A lone phenylalanine sits among the leucines and polar side chains of a mostly helical site on the target, a DUF1311 domain-containing protein from Thiothrix. The site also takes in several charged residues and a short loop flanked by methionines. Facing it is a 66-residue minibinder of two helices joined by a loop.

Target sequence: MKKYFLLATSIFAFSGYAIAGTGLPCGEMAKSDSFQTDGEFSQCLTQTDQELNGSFQALKKKMKDRNVEADLKNMQLGWIKMRDAQCTVEAMTANLANGMENRAKTCKIRMTSERTAELDAIADM

Starting binder sequence: SEELADLKAELREAEQADRVLKARRREAFLNGGDPNNPEDLALEIRILKLKYRIRQTEERLREAQQ

A model of the two together, with the target as the first chain:
Amino acid sequence: MKKYFLLATSIFAFSGYAIAGTGLPCGEMAKSDSFQTDGEFSQCLTQTDQELNGSFQALKKKMKDRNVEADLKNMQLGWIKMRDAQCTVEAMTANLANGMENRAKTCKIRMTSERTAELDAIADM
Amino acid sequence: SEELADLKAELREAEQADRVLKARRREAFLNGGDPNNPEDLALEIRILKLKYRIRQTEERLREAQQ
Repeated sequence: MKKYFLLATSIFAFSGYAIAGTGLPCGEMAKSDSFQTDGEFSQCLTQTDQELNGSFQALKKKMKDRNVEADLKNMQLGWIKMRDAQCTVEAMTANLANGMENRAKTCKIRMTSERTAELDAIADM
Repeated sequence: SEELADLKAELREAEQADRVLKARRREAFLNGGDPNNPEDLALEIRILKLKYRIRQTEERLREAQQ
């Protein structure tokens, strides 16, 4: 049945998730604390931000005729502010300065990857 | 102490600059602009380091008064 398998693939479609050089998606690397180099952090920060923007633009396009443009803007602005604040809090759980940087970056990659999936799910409703 | 006050003033200045940069980044994000800016990340890291130094200074001062 085309709709069930294709929709299940769409719900778990990982084609939009960045994959780090280790073969794991960036979100999975963040969850497992698997980053080892500054290059990996930078690549995944860029990729997850780009994926989020793409998913948000797709959701905006889908919702164009629903009179929710202001709600979409407010939703995303609020989320970005919360992410940045939460990642500061997570960074400050570290005991050493270099641990703070890595926790902040890991948090941003993780939360951004999770948010992208959330926006994609809304778009599939 | 002068050291703590100086660090807190430096933190307030950095946080103000960060609010300006983050407002620009959020607007760019909404309009499909560049999602990354290395300058933003550097400022965030500087703020984290200032917060860490303030925490260390406060602990040293607290211990000196025991």

All structures here are predictions, and every effect on binding is computed from them, not measured.

At the start, binder Arg26, Phe29 and Leu30 in the first helix cover the patch around target Phe56, Leu77 and Ile80. The second helix runs past target Glu101 and Met100. Each candidate is made from the current lead, initially this starting design, and compared with it.

The first candidate carries Lys49Ile, replacing a second-helix lysine that forms a salt bridge with target Glu101. The change is predicted to be neutral and is not kept. Isoleucine only grazes target Ala97, so the lost bridge was probably worth little, as is common for ion pairs exposed to water.

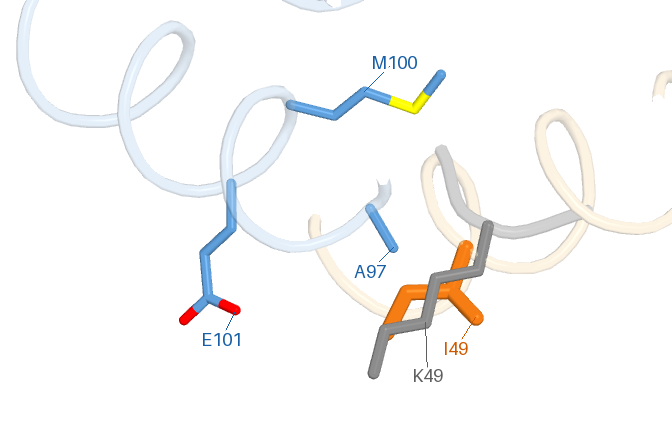
Lys49Ile beside target Ala97, Met100 and Glu101, with the old side chain gray, the new one orange and target residues blue. Throughout, dashed lines are the polar contacts of just the one model drawn; a bond that most other predictions lack is treated as absent in the text.

In the binder's loop, Asn36Ala removes an amide that rests against target Thr46 and hydrogen bonds to it. Predicted affinity hardly moves, and the starting design stays. Alanine makes only faint contact with that threonine, but a new backbone hydrogen bond between binder Gly33 and target Asn53 may compensate.

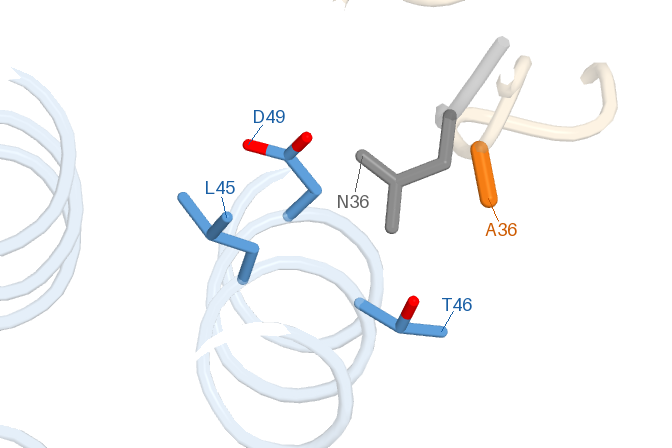
Asn36Ala near target Leu45, Thr46 and Asp49.

Asn36Tyr replaces the same asparagine and comes with Leu41Trp, at a second-helix leucine that just reaches target Leu45. Predicted binding is stronger, and this candidate becomes the current lead. The tyrosine only brushes target Asp49, whereas the tryptophan lies against target Ala104, Lys105 and Lys108. A broad indole ring suits the hydrocarbon stems of lysines, which may explain the gain, although the two changes are not tested separately.

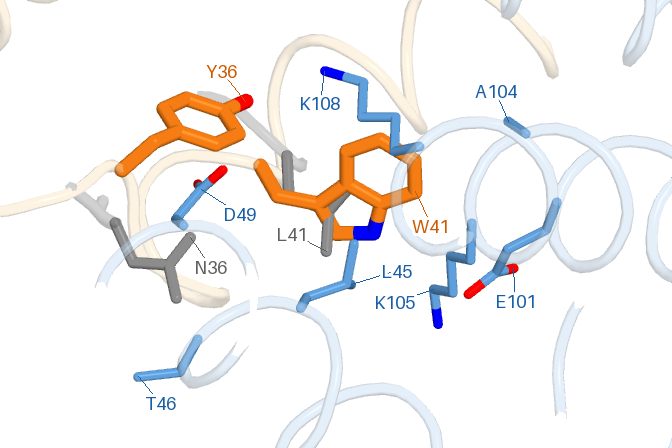
Leu41Trp and Asn36Tyr with target residues including Asp49, Ala104, Lys105 and Lys108.

Next, Asp34Pro alters a loop residue with no lasting target contact, and Ile45Leu alters a second-helix residue that leans on target Glu101. Predicted affinity increases, and both are carried forward. Leucine keeps that contact, proline skims target Asp49 and Asn53, and binder Tyr36 gains a backbone hydrogen bond to target Asp49. The benefit may be conformational, since proline restricts a loop and leucine suits a helix better than isoleucine does.

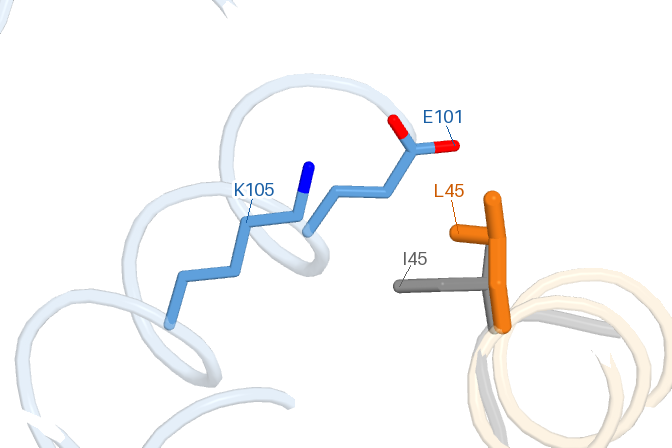
Ile45Leu beside target Glu101 and Lys105.

Arg26Leu is paired with Leu45Ile, which restores isoleucine beside target Glu101. The arginine stretches across target Leu77, Ile80 and Lys81, despite sharing the lysine's charge. Predicted binding is weaker, and the pair is dropped. Isoleucine still meets the glutamate, but the new leucine reaches only target Leu77, which binder Leu30 no longer touches. Reduced coverage may outweigh the relief of charge repulsion, though the reversion could also contribute.

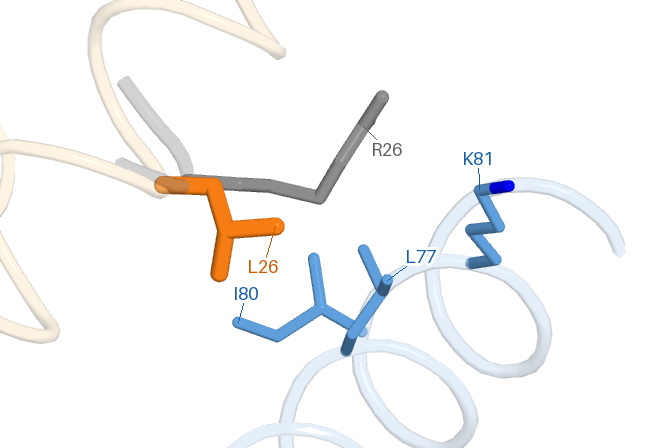
Arg26Leu facing target Leu77, Ile80 and Lys81.

Leu45Lys puts a positive charge in place of the leucine lying against target Glu101. The change is predicted to be beneficial and joins the current lead. Lysine rests on the same glutamate without forming a salt bridge, and binder Leu30 gains a backbone hydrogen bond to target Gln57. A polar side chain plausibly suits these acidic surroundings better than a purely hydrophobic one.

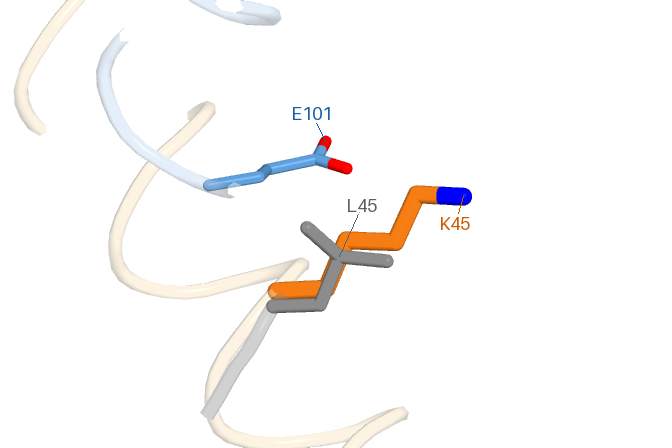
Leu45Lys next to target Glu101.

The next candidate combines Glu27Arg and Leu30Lys in the first helix. The glutamate lightly contacts target Lys73 and Leu77, while the leucine nestles among those two, Phe56 and Gln76. Predicted affinity decreases sharply, and neither is kept. The binder shifts on the target, its Arg27 finds no steady partner, and its Lys30 has only contact with target Leu77 and a backbone hydrogen bond to target Lys73. Placing a charge in a hydrophobic patch is a likely cause, though it is not isolated here.

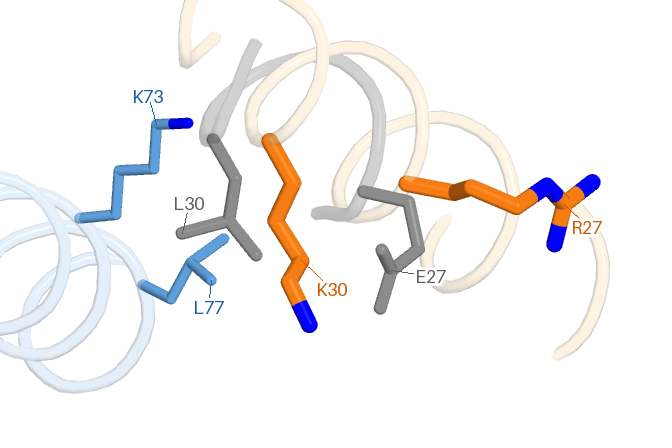
Leu30Lys and Glu27Arg near target Lys73 and Leu77, with the old binder superimposed on the new pose.

Arg26Lys shortens the side chain spanning target Leu77, Ile80 and Lys81, while Tyr36Glu removes a ring that now lies on target Leu45 and Thr46. Together they are predicted to be strongly deleterious and are set aside. The lysine misses target Lys81. The glutamate keeps the backbone hydrogen bond to target Asp49 but brings a like charge close to it. Repulsion and lost packing probably both count.

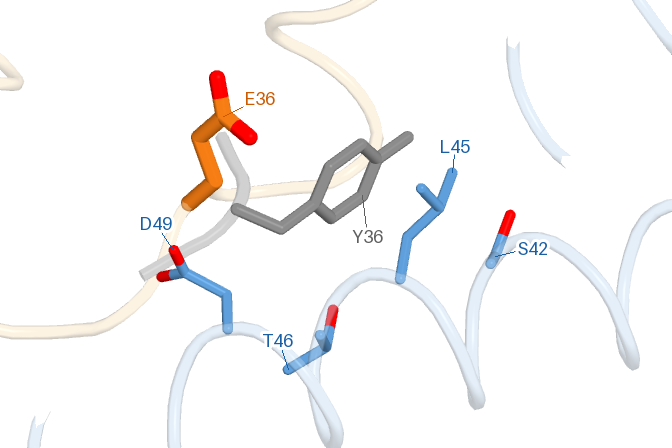
Tyr36Glu among target Ser42, Leu45, Thr46 and Asp49.

Tyr52Phe takes the hydroxyl off a second-helix ring that covers target Leu96, Ala97 and Met100. Predicted binding is about the same, so tyrosine stays. Phenylalanine keeps these contacts, suggesting that the hydroxyl is dispensable.

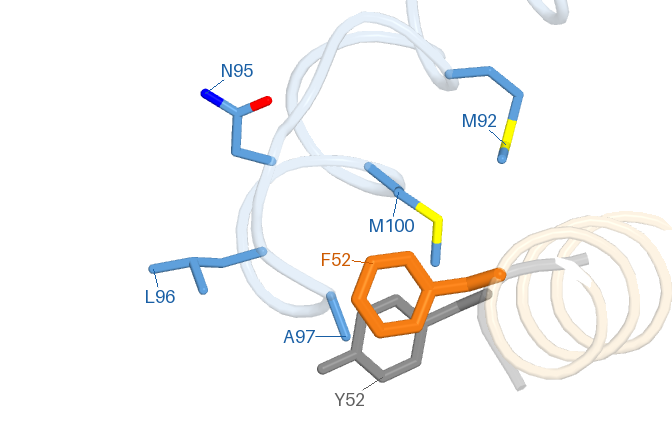
Tyr52Phe against target Leu96, Ala97 and Met100.

Asn37Gly strips the side chain from a loop residue that has no regular partner on the target. The predicted effect is neutral, and the current lead stands. Glycine comes just within reach of target Thr46. Elsewhere, binder Trp41 meets target Phe41 and binder Lys45 forms a salt bridge with target Asp38, yet these added contacts bring no evident benefit.

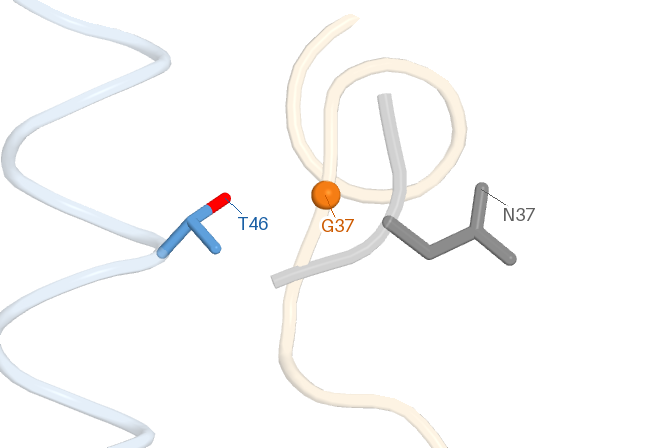
Asn37Gly near target Thr46.

Tyr52Ser removes the whole ring from its place on target Leu96, Ala97 and Met100. Predicted affinity is essentially unchanged, and serine is not adopted. It touches only the methionine, so the ring's wider contacts appear to add little.

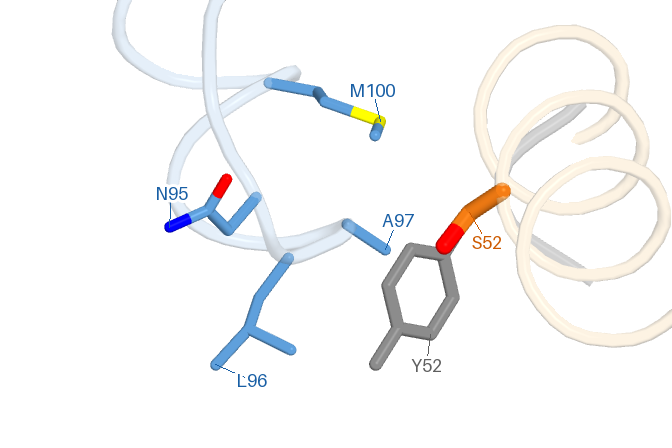
Tyr52Ser with target Asn95, Leu96, Ala97 and Met100.

Trp41Glu and Leu48Val come together in the second helix. The tryptophan lies across target Glu101, Ala104 and Lys105, and the leucine contacts target Ala91 and Glu101. Predicted binding is much weaker, and the candidate is discarded. The new glutamate forms a salt bridge with target Lys105, and valine meets target Met100 instead of the leucine's partners. An ion pair apparently cannot replace the packing of two larger side chains, though each change's share is unknown.

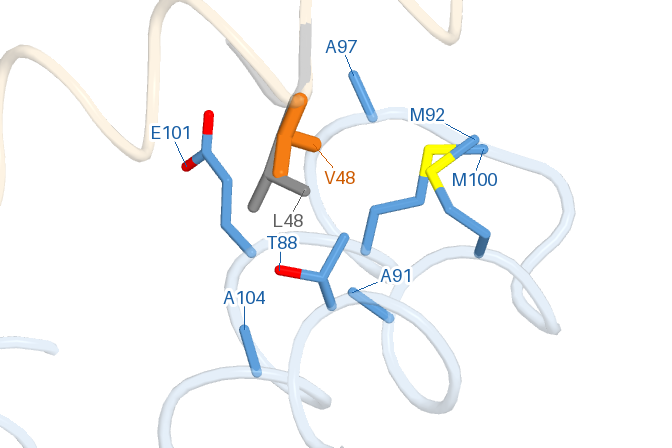
Leu48Val among target residues including Ala91, Met100 and Glu101.

Tyr52Val puts a small branched side chain where the ring meets target Leu96, Ala97 and Met100. Predicted affinity decreases greatly, so tyrosine remains. Valine touches only the methionine, just as the tolerated serine does, so the contacts do not explain the result. Branching at the beta carbon may fit poorly in this part of the helix.

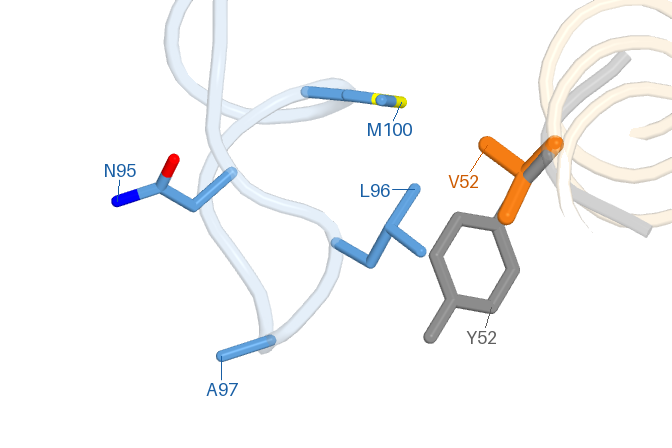
Tyr52Val opposite target Asn95, Leu96, Ala97 and Met100.

Leu30Gly deletes the side chain seated among target Phe56, Lys73, Gln76 and Leu77. It is predicted to be highly deleterious and is not kept. Glycine offers only a backbone hydrogen bond to target Lys60. The likely cost is an uncovered hydrophobic patch, perhaps compounded by a more flexible helix end.

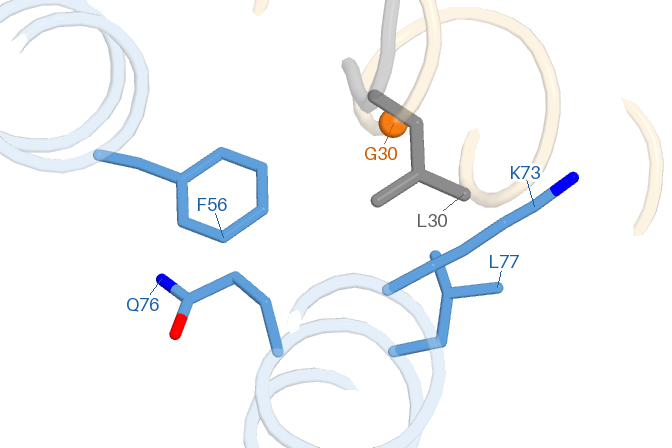
Leu30Gly with target Phe56, Lys73, Gln76 and Leu77.

Lys45Ser replaces the lysine resting on target Glu101, and Tyr52Leu replaces the ring over target Leu96, Ala97 and Met100. The pair is predicted to be neutral, leaving the current lead in place. Serine hydrogen bonds to the glutamate, which also gains a salt bridge from binder Lys49, and leucine preserves the ring's contacts. Both seem adequate substitutes, although opposing effects could cancel.

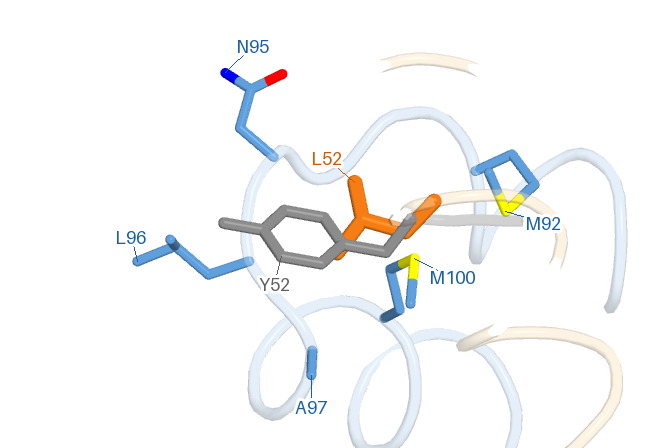
Tyr52Leu beside target Leu96, Ala97 and Met100.

Leu48Trp enlarges the residue touching target Ala91 and Glu101, while Arg55Leu removes a second-helix arginine that hydrogen bonds to the backbone of target Met92 and Ala94. Predicted binding is far weaker, and both are dropped. The tryptophan lies on target Glu101 and Ala104, and binder Trp41 loses contact with that alanine. The new leucine touches target Met92 and Met100, but its side chain cannot donate hydrogen bonds. Competition between the indoles, the lost bonds, or both may be responsible.

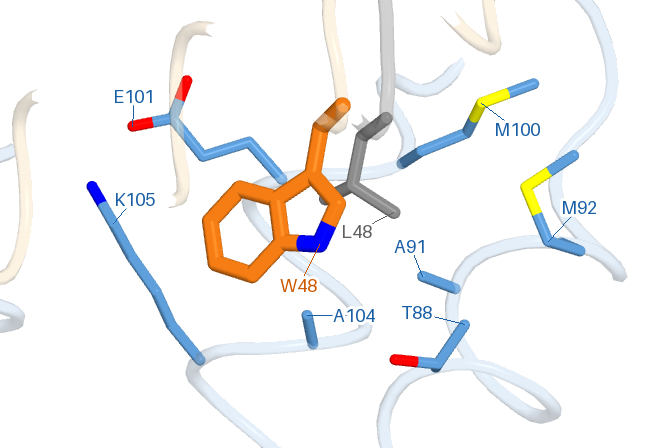
Leu48Trp among target residues including Ala91, Glu101 and Ala104.

Leu30Gln places an amide of similar size where leucine meets target Phe56, Lys73, Gln76 and Leu77. Predicted affinity decreases, and leucine is retained. Glutamine contacts only the lysine, and neighboring binder Phe29 loses target Leu52 and Asn53. Taken with the glycine and lysine candidates, this suggests that the position needs hydrophobic character as well as bulk.

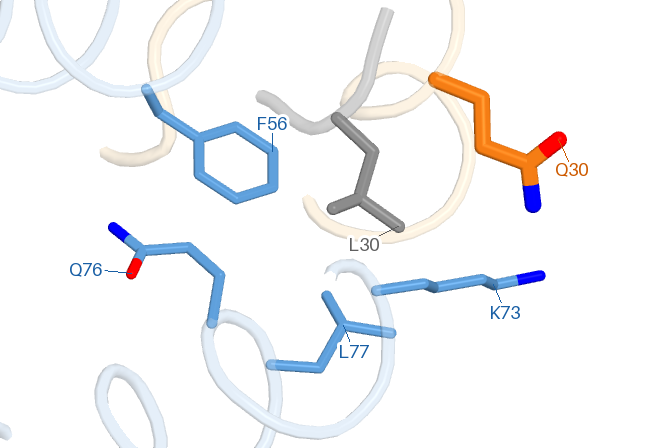
Leu30Gln facing target Phe56, Lys73, Gln76 and Leu77.

Pro35Tyr exchanges a loop proline that sits against target Asp49 and Gln50. Predicted affinity increases, and the change is kept. Tyrosine extends to target Ile80 and Asp84, hydrogen bonds to the latter, and makes a backbone hydrogen bond to target Asp49. Binder Phe29 also gains contacts with target Gln57 and Gln76. A ring with a polar tip probably suits this spot, where a hydrophobic side chain adjoins a carboxylate.

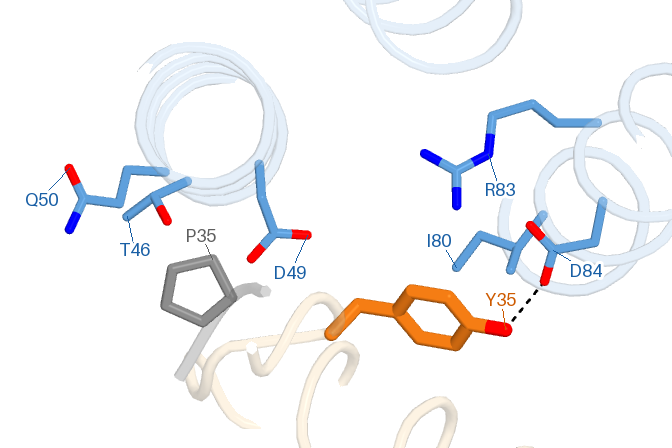
Pro35Tyr with target residues including Asp49, Gln50, Ile80 and Asp84.

This candidate is the best overall, with much stronger predicted binding than the start and a confidently modelled interface. Relative to the starting design, it carries Asp34Pro, Pro35Tyr, Asn36Tyr, Leu41Trp and Ile45Lys.

Final binder sequence: SEELADLKAELREAEQADRVLKARRREAFLNGGPYYNPEDWALEKRILKLKYRIRQTEERLREAQQ

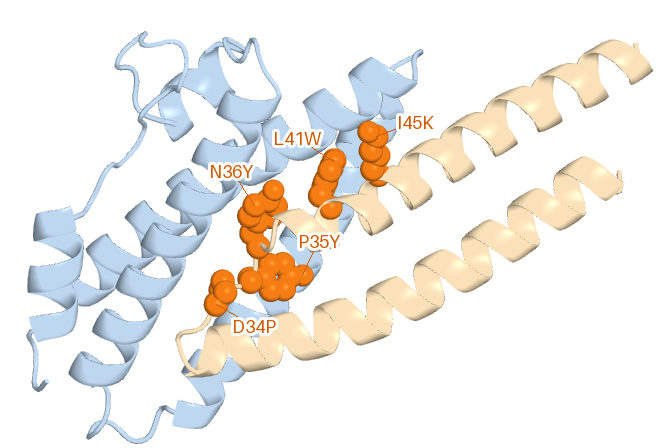
The final complex, with the target pale blue, the binder pale orange and side chains that differ from the start as orange spheres.

Against this target, the predictions favor a first helix that covers the patch around target Phe56, Leu77 and Ile80. Hydrophobic binder Leu30 has the clearest support, accompanied by the long Arg26 and by Phe29, which makes broad contact but is never varied. In the binder's loop they favor Tyr35 reaching target Ile80 and Asp84, flanked by Pro34 and Tyr36. Along its second helix they favor a large aromatic at 41, a polar residue such as lysine at 45, leucine at 48, and Arg55 bonding to the target backbone. The evidence for binder positions 26, 34, 41, 48 and 55, and for Tyr36, comes from paired changes and is less certain.

Binder position 49 can give up its salt bridge, and position 52 accepts several side chains, though not valine. The predictions also argue against glycine or a polar residue at binder position 30 and, more tentatively, against shortening 26, putting glutamate at 36 or 41, resizing 48, or removing the hydrogen bond donor at 55.